# Refining a minibinder against an HTH luxR-type protein

The target is an HTH luxR-type domain-containing protein from Alteromonadaceae.

Target sequence: MTCKSGLTLMKNNDTNKFVDIVNAIGEPEFCHCLLAYFQHFIEFDSASAIHYRKDHVPELLYADLTPSEQTIFHARFLHGAYVASPAYQAYMQHAESGIYPWHTLMPEGFKDSQMYETYYRPSRIEDLLYLFVDCGELGYVQMSMGRYAPNPVFQEADIEEVNAVSDTIIGLFKKHMEMSQLKHTQQAQPLSSLVLDRVNALLDNFEPELLTKREQQIAKLVIMGHSSQSAADILCISPGTERVHRAKLYAKMNLRSNSELFSYFLEKLTQAGDEN

Starting binder: SREKAERILREAVELAKKSERGEISFEDYISKELKLVKKIKGDKELIQDFVDELWSDDDDDDDDDEKIRIKWMLQFSIIYAVVVNQEEEKLSS

A model of the two together, with the target as the first chain:
């Protein structure tokens, strides 16, 4: 039986869960309270919330993940692999605040990609439902709710339930981020953000006297651990075209392998640090 | 030098496996990787040997997804450790 609307049958318990969200604005419990509220409307097995800011490494705001999922997520996803994720690409393309089913974010062939095989298939994630919150200069939040097999994928009715409250929740999330930012206005840059800044500064205009823009893009992706196939997918080119660009950049740099490109990068990274 | 790089790589692989299995926290994993980078700090030949071992195969083997994930973890851990080590040196000088 599908409820007509969450507001039609609102009870004291549902109202109390919503009030918990409001009372948690600016507090560490906010995401937990929000997800507890959502769990009255839809079923999900896992959740996380990531805060993206320009020129900062992503920050994990909330995680309800197994230890294995947390290890994979922290070690690879947050330190670089997130660039290839469909949700990050949507952020880079300026997706508006709202509810996004996973399938609307996936590029063609994503489930055949190395990114999917490495980070999604082992996690047994059957489906994801995202809440995107564009906080302007405070950055961008992507909250995800996941379902494991054998649970069915999110249905239209599930999405409608979340959509019914989404504008209000987005507004509360924006206020939460404002209040949280006021508490942290003088904090030093985290080391993980520094690492990404240093890597991006070195790769943003990588060997401009030698490489074309396309060759620079491919070099960056190889250095950050992407396969030829994954790089081709991200750049929306054929694998054959990617291999042509890769061969040209290697010839120009007198390199013979991905290993030599990574070693060149590490040497440059070391030299940049020694200069001041 | 190659023997030392192989020992360090085996230790780094075992740390990454422990982290992937959830046996140690992510923070503990990164802290221990920083200690490994300090063992190769300033030794360009050893760094090159370590990188060569990490990429010793252009591996198309779909049967070893764990190896691919470990490779990614080690790659970014090395980058992270290099930057953090340099920032620590700036503070101590």
């Amino acid at each position: 039986m599908t409820c007509k609307s969450g507001l039609t049958l609102m009870k004291n318990n549902d109202t109390n869960k919503f009030v918990d969200i409001v009372n948690a604005i600016g507090e560490p419990e906010f995401c937990h309270c929000l997800l507890a509220y959502f769990q009255h409307f839809i079923e999900f097995d896992s959740a996380s919330a990531i805060h993206y800011r320009k020129d900062h490494v992503p920050e994990l705001l909330y995680a309800d993940l197994t230890p294995s999922e947390q290890t994979i997520f922290h070690a690879r996803f947050l330190h670089g692999a997130y660039v290839a994720s469909p949700a990050y690409q949507a952020y880079m393309q300026h997706a508006e605040s709202g509810i996004y089913p996973w399938h609307t974010l996936m590029p063609e062939g994503f489930k055949d990609s190395q990114m999917y095989e490495t980070y999604y298939r082992p996690s047994r994630i059957e489906d994801l439902l995202y809440l995107f919150v564009d906080c302007g200069e405070l950055g961008y939040v992507q909250m995800s709710m996941g379902r494991y097999a054998p649970n069915p994928v999110f249905q239209e009715a599930d999405i409608e339930e979340v959509n019914a409250v989404s504008d209000t929740i987005i507004g509360l999330f924006k206020k939460h981020m404002e209040m949280s930012q006021l508490k942290h206005t003088q904090q030093a840059q985290p080391l993980s953000s520094l690492v990404l800044d240093r890597v991006n500064a070195l790769l943003d205009n990588f060997e401009p006297e030698l490489l074309t823009k396309r060759e620079q893009q491919i070099a960056k992706l190889v250095i950050m651990g992407h396969s030829s196939q994954s790089a081709a997918d991200i750049l929306c080119i054929s694998p054959g075209t990617e291999r042509v660009h890769r061969a040209k950049l290697y010839a120009k740099m007198n390199l013979r392998s991905n290993s030599e490109l990574f070693s060149y990068f590490l040497e440059k990274l070391t030299q940049a640090g020694d200069e001041n | 030098s190659r023997e030392k790089a192989e020992r360090i790589l085996r230790e780094a692989v075992e740390l990454a496996k422990k982290s992937e299995r959830g046996e140690i926290s992510f923070e503990d994993y990164i802290s221990k990787e920083l200690k490994l980078v300090k063992k190769i700090k300033g030794d360009k030949e050893l760094i090159q040997d370590f990188v060569d071992e990490l990429w010793s195969d252009d591996d198309d083997d779909d049967d070893d997804d764990e190896k691919i994930r470990i490779k990614w973890m080690l790659q970014f851990s090395i980058i992270y450790a290099v930057v953090v080590n340099q920032e620590e040196e700036k503070l101590s000088s």

Every structure and binding verdict here comes from computation rather than experiment.

## Step 1

How do the binder replacements Ile30 to Leu, Gln48 to Met and Gln86 to Glu affect the bound state?

Result: It is predicted to be destabilised, so the starting design remains the baseline.

Originally, Gln48 hydrogen-bonds to target Ser263 and Gln86 to target Arg198 and Thr270, while Ile30 has no steady contact. The variant cannot be placed reliably, leaving the cause open.

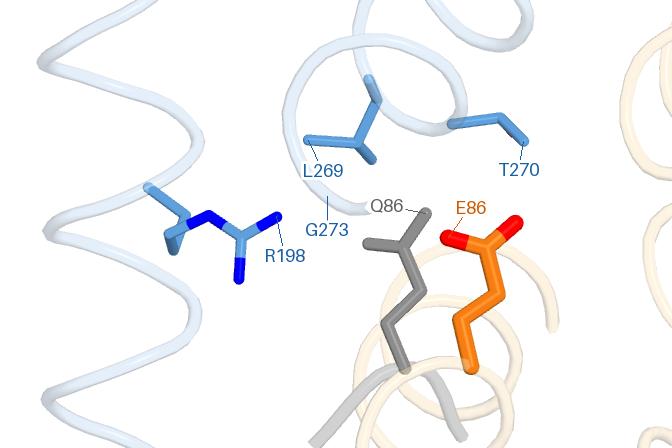
Gln86 to Glu, overlaid on the earlier pose near target Arg198 and Thr270, with the old side chain gray, the new orange and target residues blue. Only one of the repeated predictions is pictured each time, with dashes for its possible hydrogen bonds; a bond that most other predictions lack is treated as absent in the text.

## Step 2

Do Ser19 to Leu, Asp52 to Leu and Ile79 to Thr impair binding?

Result: Yes, predicted binding is impaired.

In the baseline, Ser19 grazes target Thr71, Asp52 hydrogen-bonds to target Ser259, and Ile79 rests against target Phe262 and Phe265. No dependable pose emerges; losing either the hydrogen bond or the hydrophobic packing could be responsible.

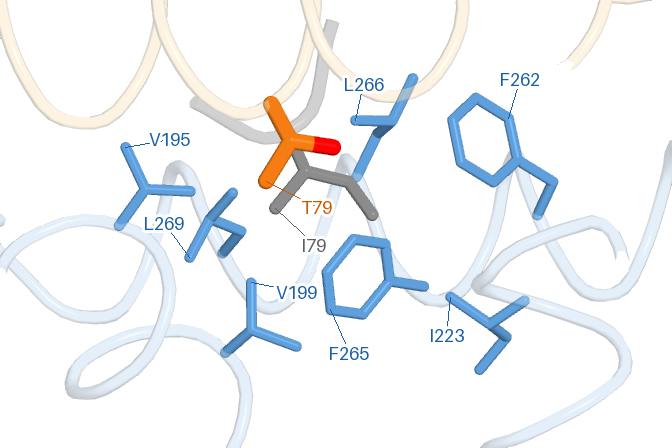
Ile79 to Thr near target Phe262 and Phe265.

## Step 3

What do Lys71 to Glu, Met73 to Asn and Val83 to Ile do to binding?

Result: They weaken it in the model.

Binder Lys71 has no steady partner, Met73 touches target Thr71, and Val83 nestles against target Val195, Arg198 and Leu269. The new contacts are uncertain, and no replacement can be singled out.

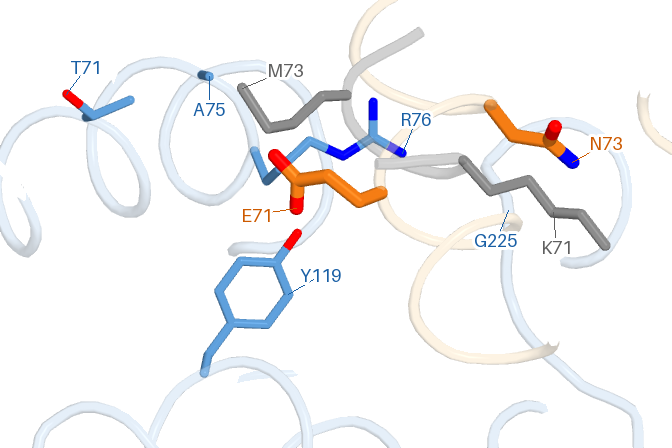
Met73 to Asn and Lys71 to Glu, overlaid on the earlier pose near target Thr71 and Gly225.

## Step 4

Does Met73 to Asp make the binder stickier?

Result: No, it is predicted to be less sticky.

Methionine lies against target Thr71, whereas aspartate yields no trustworthy pose. Together with the asparagine in step 3, this suggests that short polar side chains substitute poorly here.

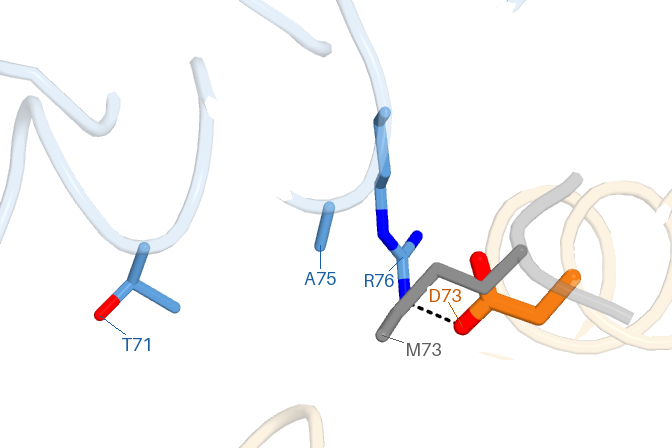
Met73 to Asp near target Thr71, Ala75 and Arg76.

## Step 5

Is Asp65 to His affinity-enhancing, affinity-reducing or affinity-neutral?

Result: About neutral, by prediction; the baseline stays.

Histidine removes a like-charge pairing with target Glu117 and packs against it instead. That brings no clear gain, perhaps because the repulsion costs little.

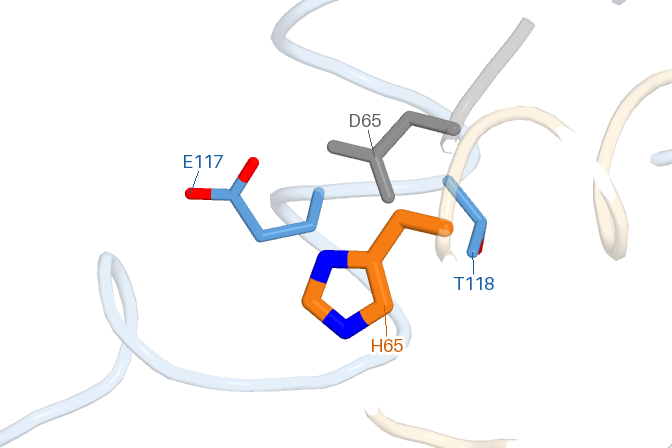
Asp65 to His near target Glu117 and Thr118.

## Step 6

How would you characterise the impact of Ile79 to Asn on the bound state?

Result: The modelled complex is greatly destabilised.

Isoleucine meets the rings of target Phe262 and Phe265; with asparagine, no convincing pose remains. An amide probably pays heavily for burial among hydrophobic groups that offer it no hydrogen bonds.

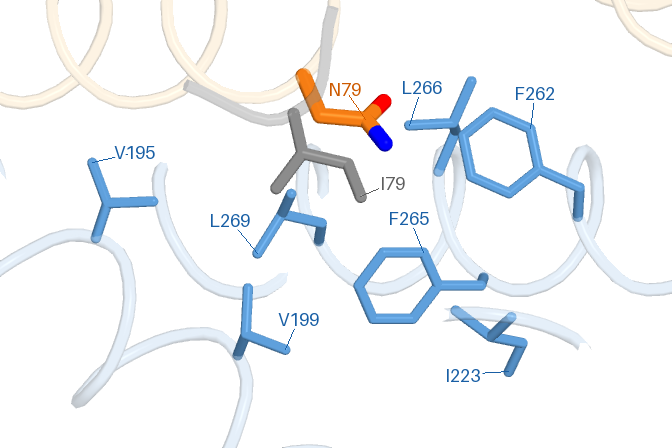
Ile79 to Asn, overlaid on the earlier pose near target Phe262 and Phe265.

## Step 7

Do Lys41 to Val, Ile79 to Leu and Gln86 to Glu impair binding?

Result: No, predicted binding improves greatly, and this becomes the baseline.

The pose shifts. Leu79 keeps target Phe262 and Phe265 and also reaches Leu266 and Leu269. Glu86 turns a hydrogen bond with target Arg198 into a salt bridge, while binder position 41 has no steady contact either way. Fuller packing and charge pairing may both contribute.

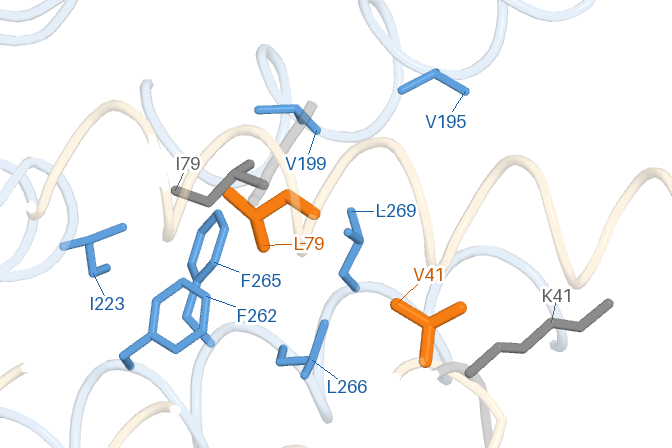
Ile79 to Leu and Lys41 to Val, with target Phe262, Phe265, Leu266 and Leu269.

## Step 8

What does Phe76 to Tyr do to binding?

Result: It sharply weakens computed binding.

Phenylalanine lies against target His79, but tyrosine sits by target His74 and Ala75. The binder shifts, and its Trp55 loses target Val222 and Gly225. The added hydroxyl apparently does not fit the original arrangement.

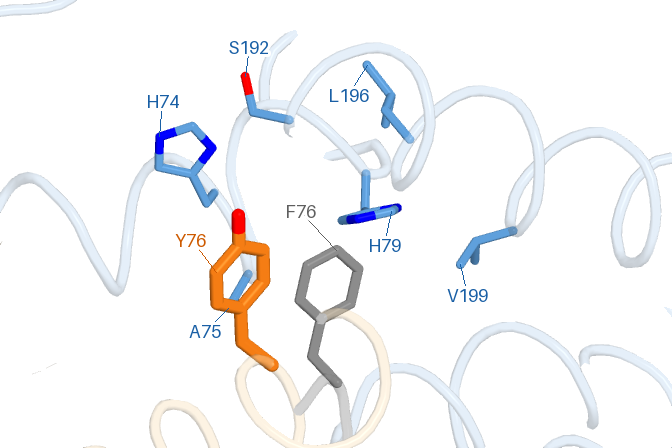
Phe76 to Tyr near target His74, Ala75 and His79.

## Step 9

Does Gln48 to Met make the binder stickier?

Result: Yes, stickier in the prediction, and it joins the baseline.

A hydrogen bond to target Ser263 gives way to packing on target Ser259 and Glu260, while binder Trp55 trades target Ser259 for His226. A flexible nonpolar chain seems worth more here than that bond.

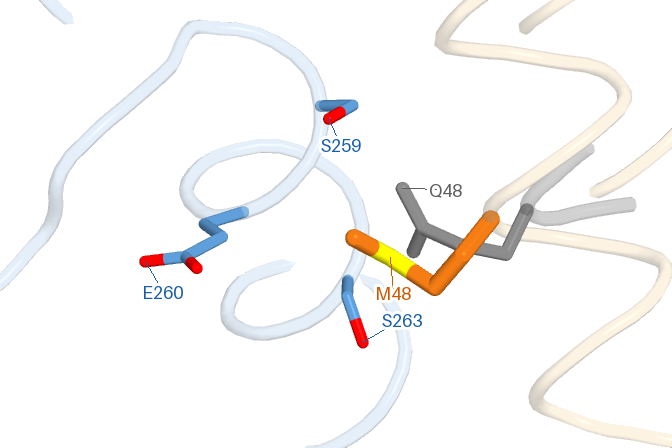
Gln48 to Met near target Ser259, Glu260 and Ser263.

## Step 10

How would you categorise Met48 to Ser, Trp72 to Ile and Phe76 to Val?

Result: Strongly affinity-reducing, as modelled.

In the current baseline, Trp72 contacts target His79, Ile223 and Met224, and Phe76 covers target Val195 and Leu196. Shrinking both along with Met48 probably removes too much packing, though the variant has no reliable pose to confirm it.

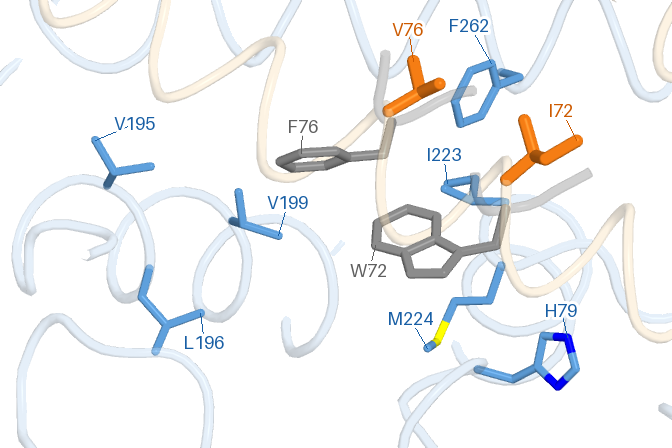
Trp72 to Ile and Phe76 to Val near target His79, Leu196 and Ile223.

## Step 11

What happens to the bound state with Val51 to Phe, Gln75 to Leu and Leu79 to Val?

Result: It is predicted to be much less stable.

The pose shifts, and Phe51 adds target Leu266. However, Leu75 cannot make glutamine's hydrogen bond to the backbone of target Ile223, and Val79 keeps only Phe262 from leucine's target patch. Those losses plausibly outweigh the gain.

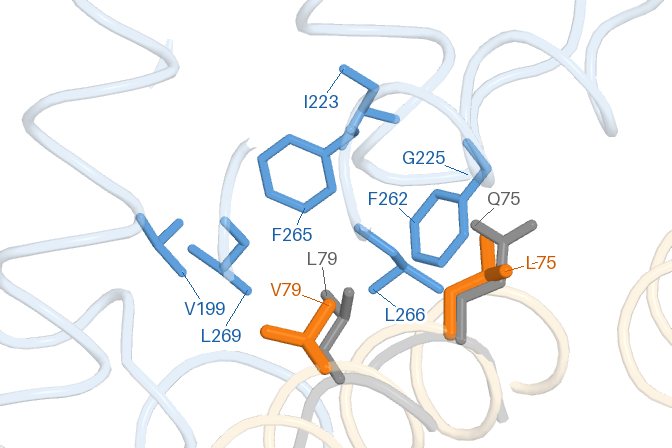
Leu79 to Val and Gln75 to Leu near target Ile223 and Phe262, with the old binder overlaid on the new pose.

## Step 12

Do Asp58 to Arg, Leu79 to Val and Glu87 to Asp impair binding?

Result: Yes, predicted binding is severely impaired.

The binder shifts, and none of the new residues holds a steady contact. Gone are Asp58's light touch on target Ser227, Leu79's packing and Glu87's salt bridge with target Arg198. Valine and aspartate may simply be too short.

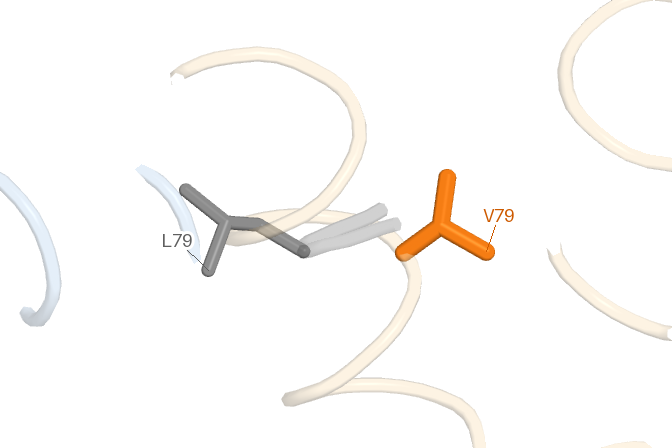
Leu79 to Val, with the old binder overlaid on the new pose and no target residue near enough to draw.

## Step 13

What do Trp55 to Tyr, Lys71 to His and Glu86 to Tyr do to binding?

Result: They weaken modelled binding considerably.

The binder adopts a different pose. Tyr55 hydrogen-bonds to target Val222's backbone but loses His226, and His71 drops lysine's backbone hydrogen bond to target Gly225. Tyr86 gains packing on target Leu191 and Val195 but exchanges the Arg198 salt bridge for a hydrogen bond. The new contacts apparently fail to compensate.

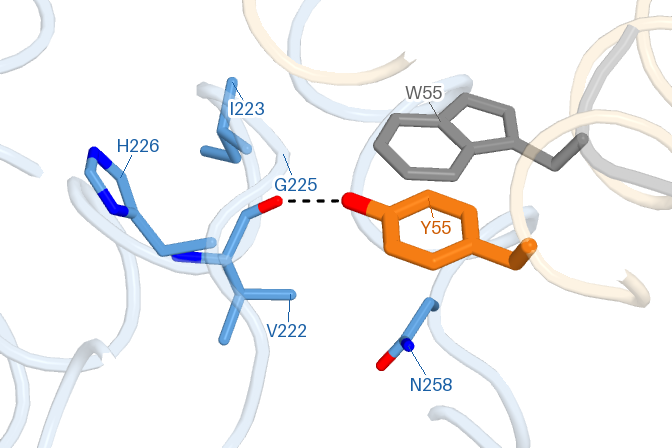
Trp55 to Tyr near target Val222, Gly225, His226 and Asn258.

## Step 14

Do Asp63 to Pro, Ile68 to Leu and Phe76 to Tyr make the binder stickier?

Result: No, it is expected to be far less sticky.

Proline removes a like charge near target Asp233, and leucine reshapes a side chain touching target His226. No credible pose results. Tyr76 is a natural suspect, given step 8.

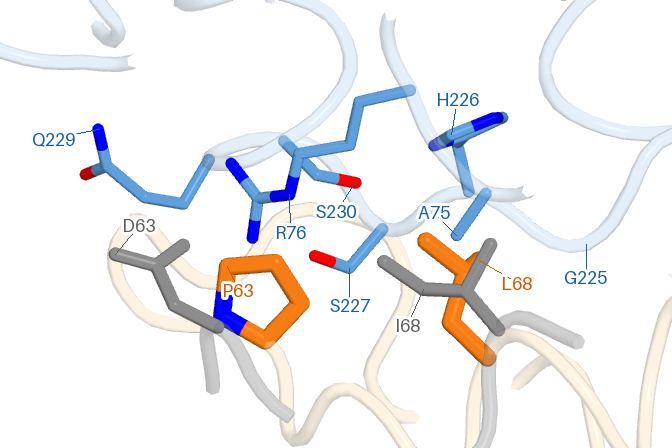
Ile68 to Leu and Asp63 to Pro, overlaid on the earlier pose near target His226 and Ser230.

## Step 15

Which affinity category fits Ile30 to Leu, Leu34 to Val and Arg69 to Gln?

Result: Affinity-enhancing, by prediction; all are carried forward.

Leu30 just brushes target Ser192, Val34 has no steady contact, and Gln69 keeps target His74 but loses Ala75. Binder Tyr80 gains target Leu191, while binder Glu87 loses its salt bridge. These contacts do not clearly explain the improvement.

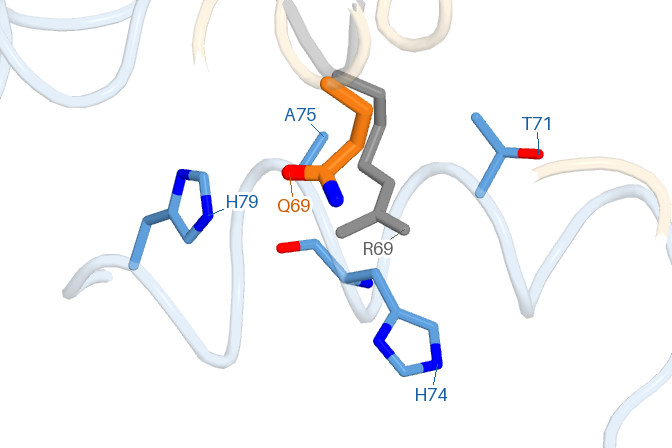
Arg69 to Gln near target His74 and Ala75.

## Step 16

How do Asp65 to Asn, Ile68 to His and Val82 to Leu affect the bound state?

Result: It is strongly destabilised in the model.

In this baseline, Asp65 forms a salt bridge with target Arg76; neutral asparagine instead hydrogen-bonds to target Gln114. His68 gains backbone hydrogen bonds to target Gly225 and Ser227, and Leu82 adds target Leu269. The lost charge pair and an accompanying pose shift may outweigh these additions.

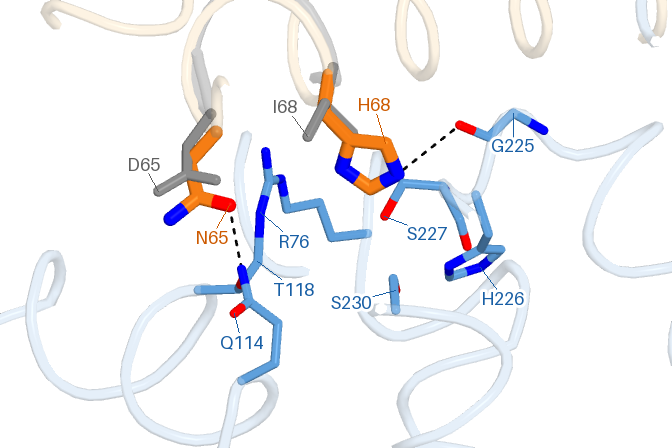
Ile68 to His and Asp65 to Asn near target Arg76, Gln114 and His226, with the old binder overlaid on the new pose.

## Step 17

Do Ile68 to Lys, Lys71 to His and Leu79 to Gln impair binding?

Result: Yes, computed binding is badly impaired.

The replaced residues contact target Ala75 and His226, Gly225, and the Phe262 patch, respectively. The variant's placement is uncertain, but an amide at binder position 79 echoes step 6.

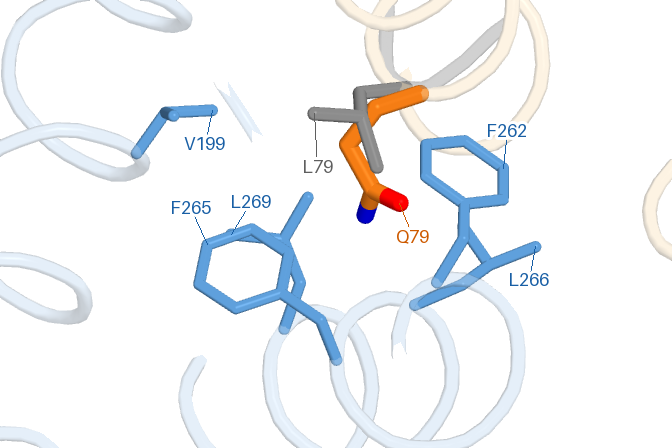
Leu79 to Gln, overlaid on the earlier pose near target Val199, Phe262 and Leu269.

## What the predictions favor

The best design comes from step 15, with a confidently modelled interface and far better predicted binding than the start. It carries Leu30, Val34, Val41, Met48, Gln69, Leu79 and Glu86. Three of these fare poorly together in step 1, so context matters.

Final binder: SREKAERILREAVELAKKSERGEISFEDYLSKEVKLVKKIVGDKELIMDFVDELWSDDDDDDDDDEKIQIKWMLQFSILYAVVVNEEEEKLSS

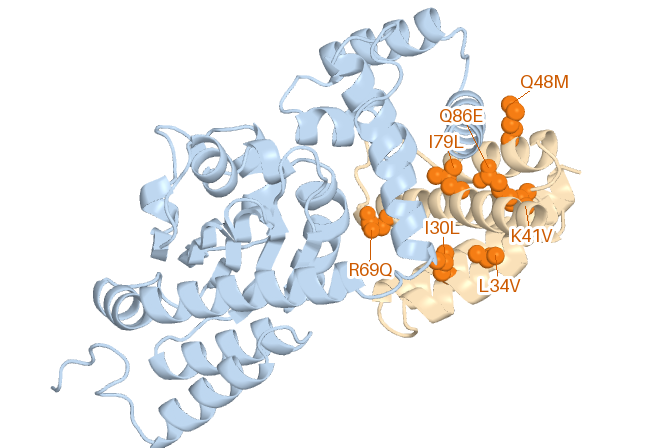
The final complex, with the target pale blue, the binder pale orange and changed side chains as orange spheres.

The predictions favor a hydrophobic centre, with binder Leu79 against target Val199, Phe262, Phe265, Leu266 and Leu269. Around it, they favor the binder's aromatic Trp55, Trp72 and Phe76, plus flexible, nonpolar Met48 over target Ser259 and Glu260.

The favored design also hydrogen-bonds to the target backbone through Lys71 and Gln75, and pairs acidic Asp65 and Glu86 with target Arg76 and Arg198. The value of these polar contacts is inferred from grouped replacements.

The clearest things to avoid in the binder are Asn79, Tyr76 and Asp73, each predicted to hurt on its own. Grouped replacements also caution against valine or other polar residues at position 79, and against shrinking the aromatic side chains.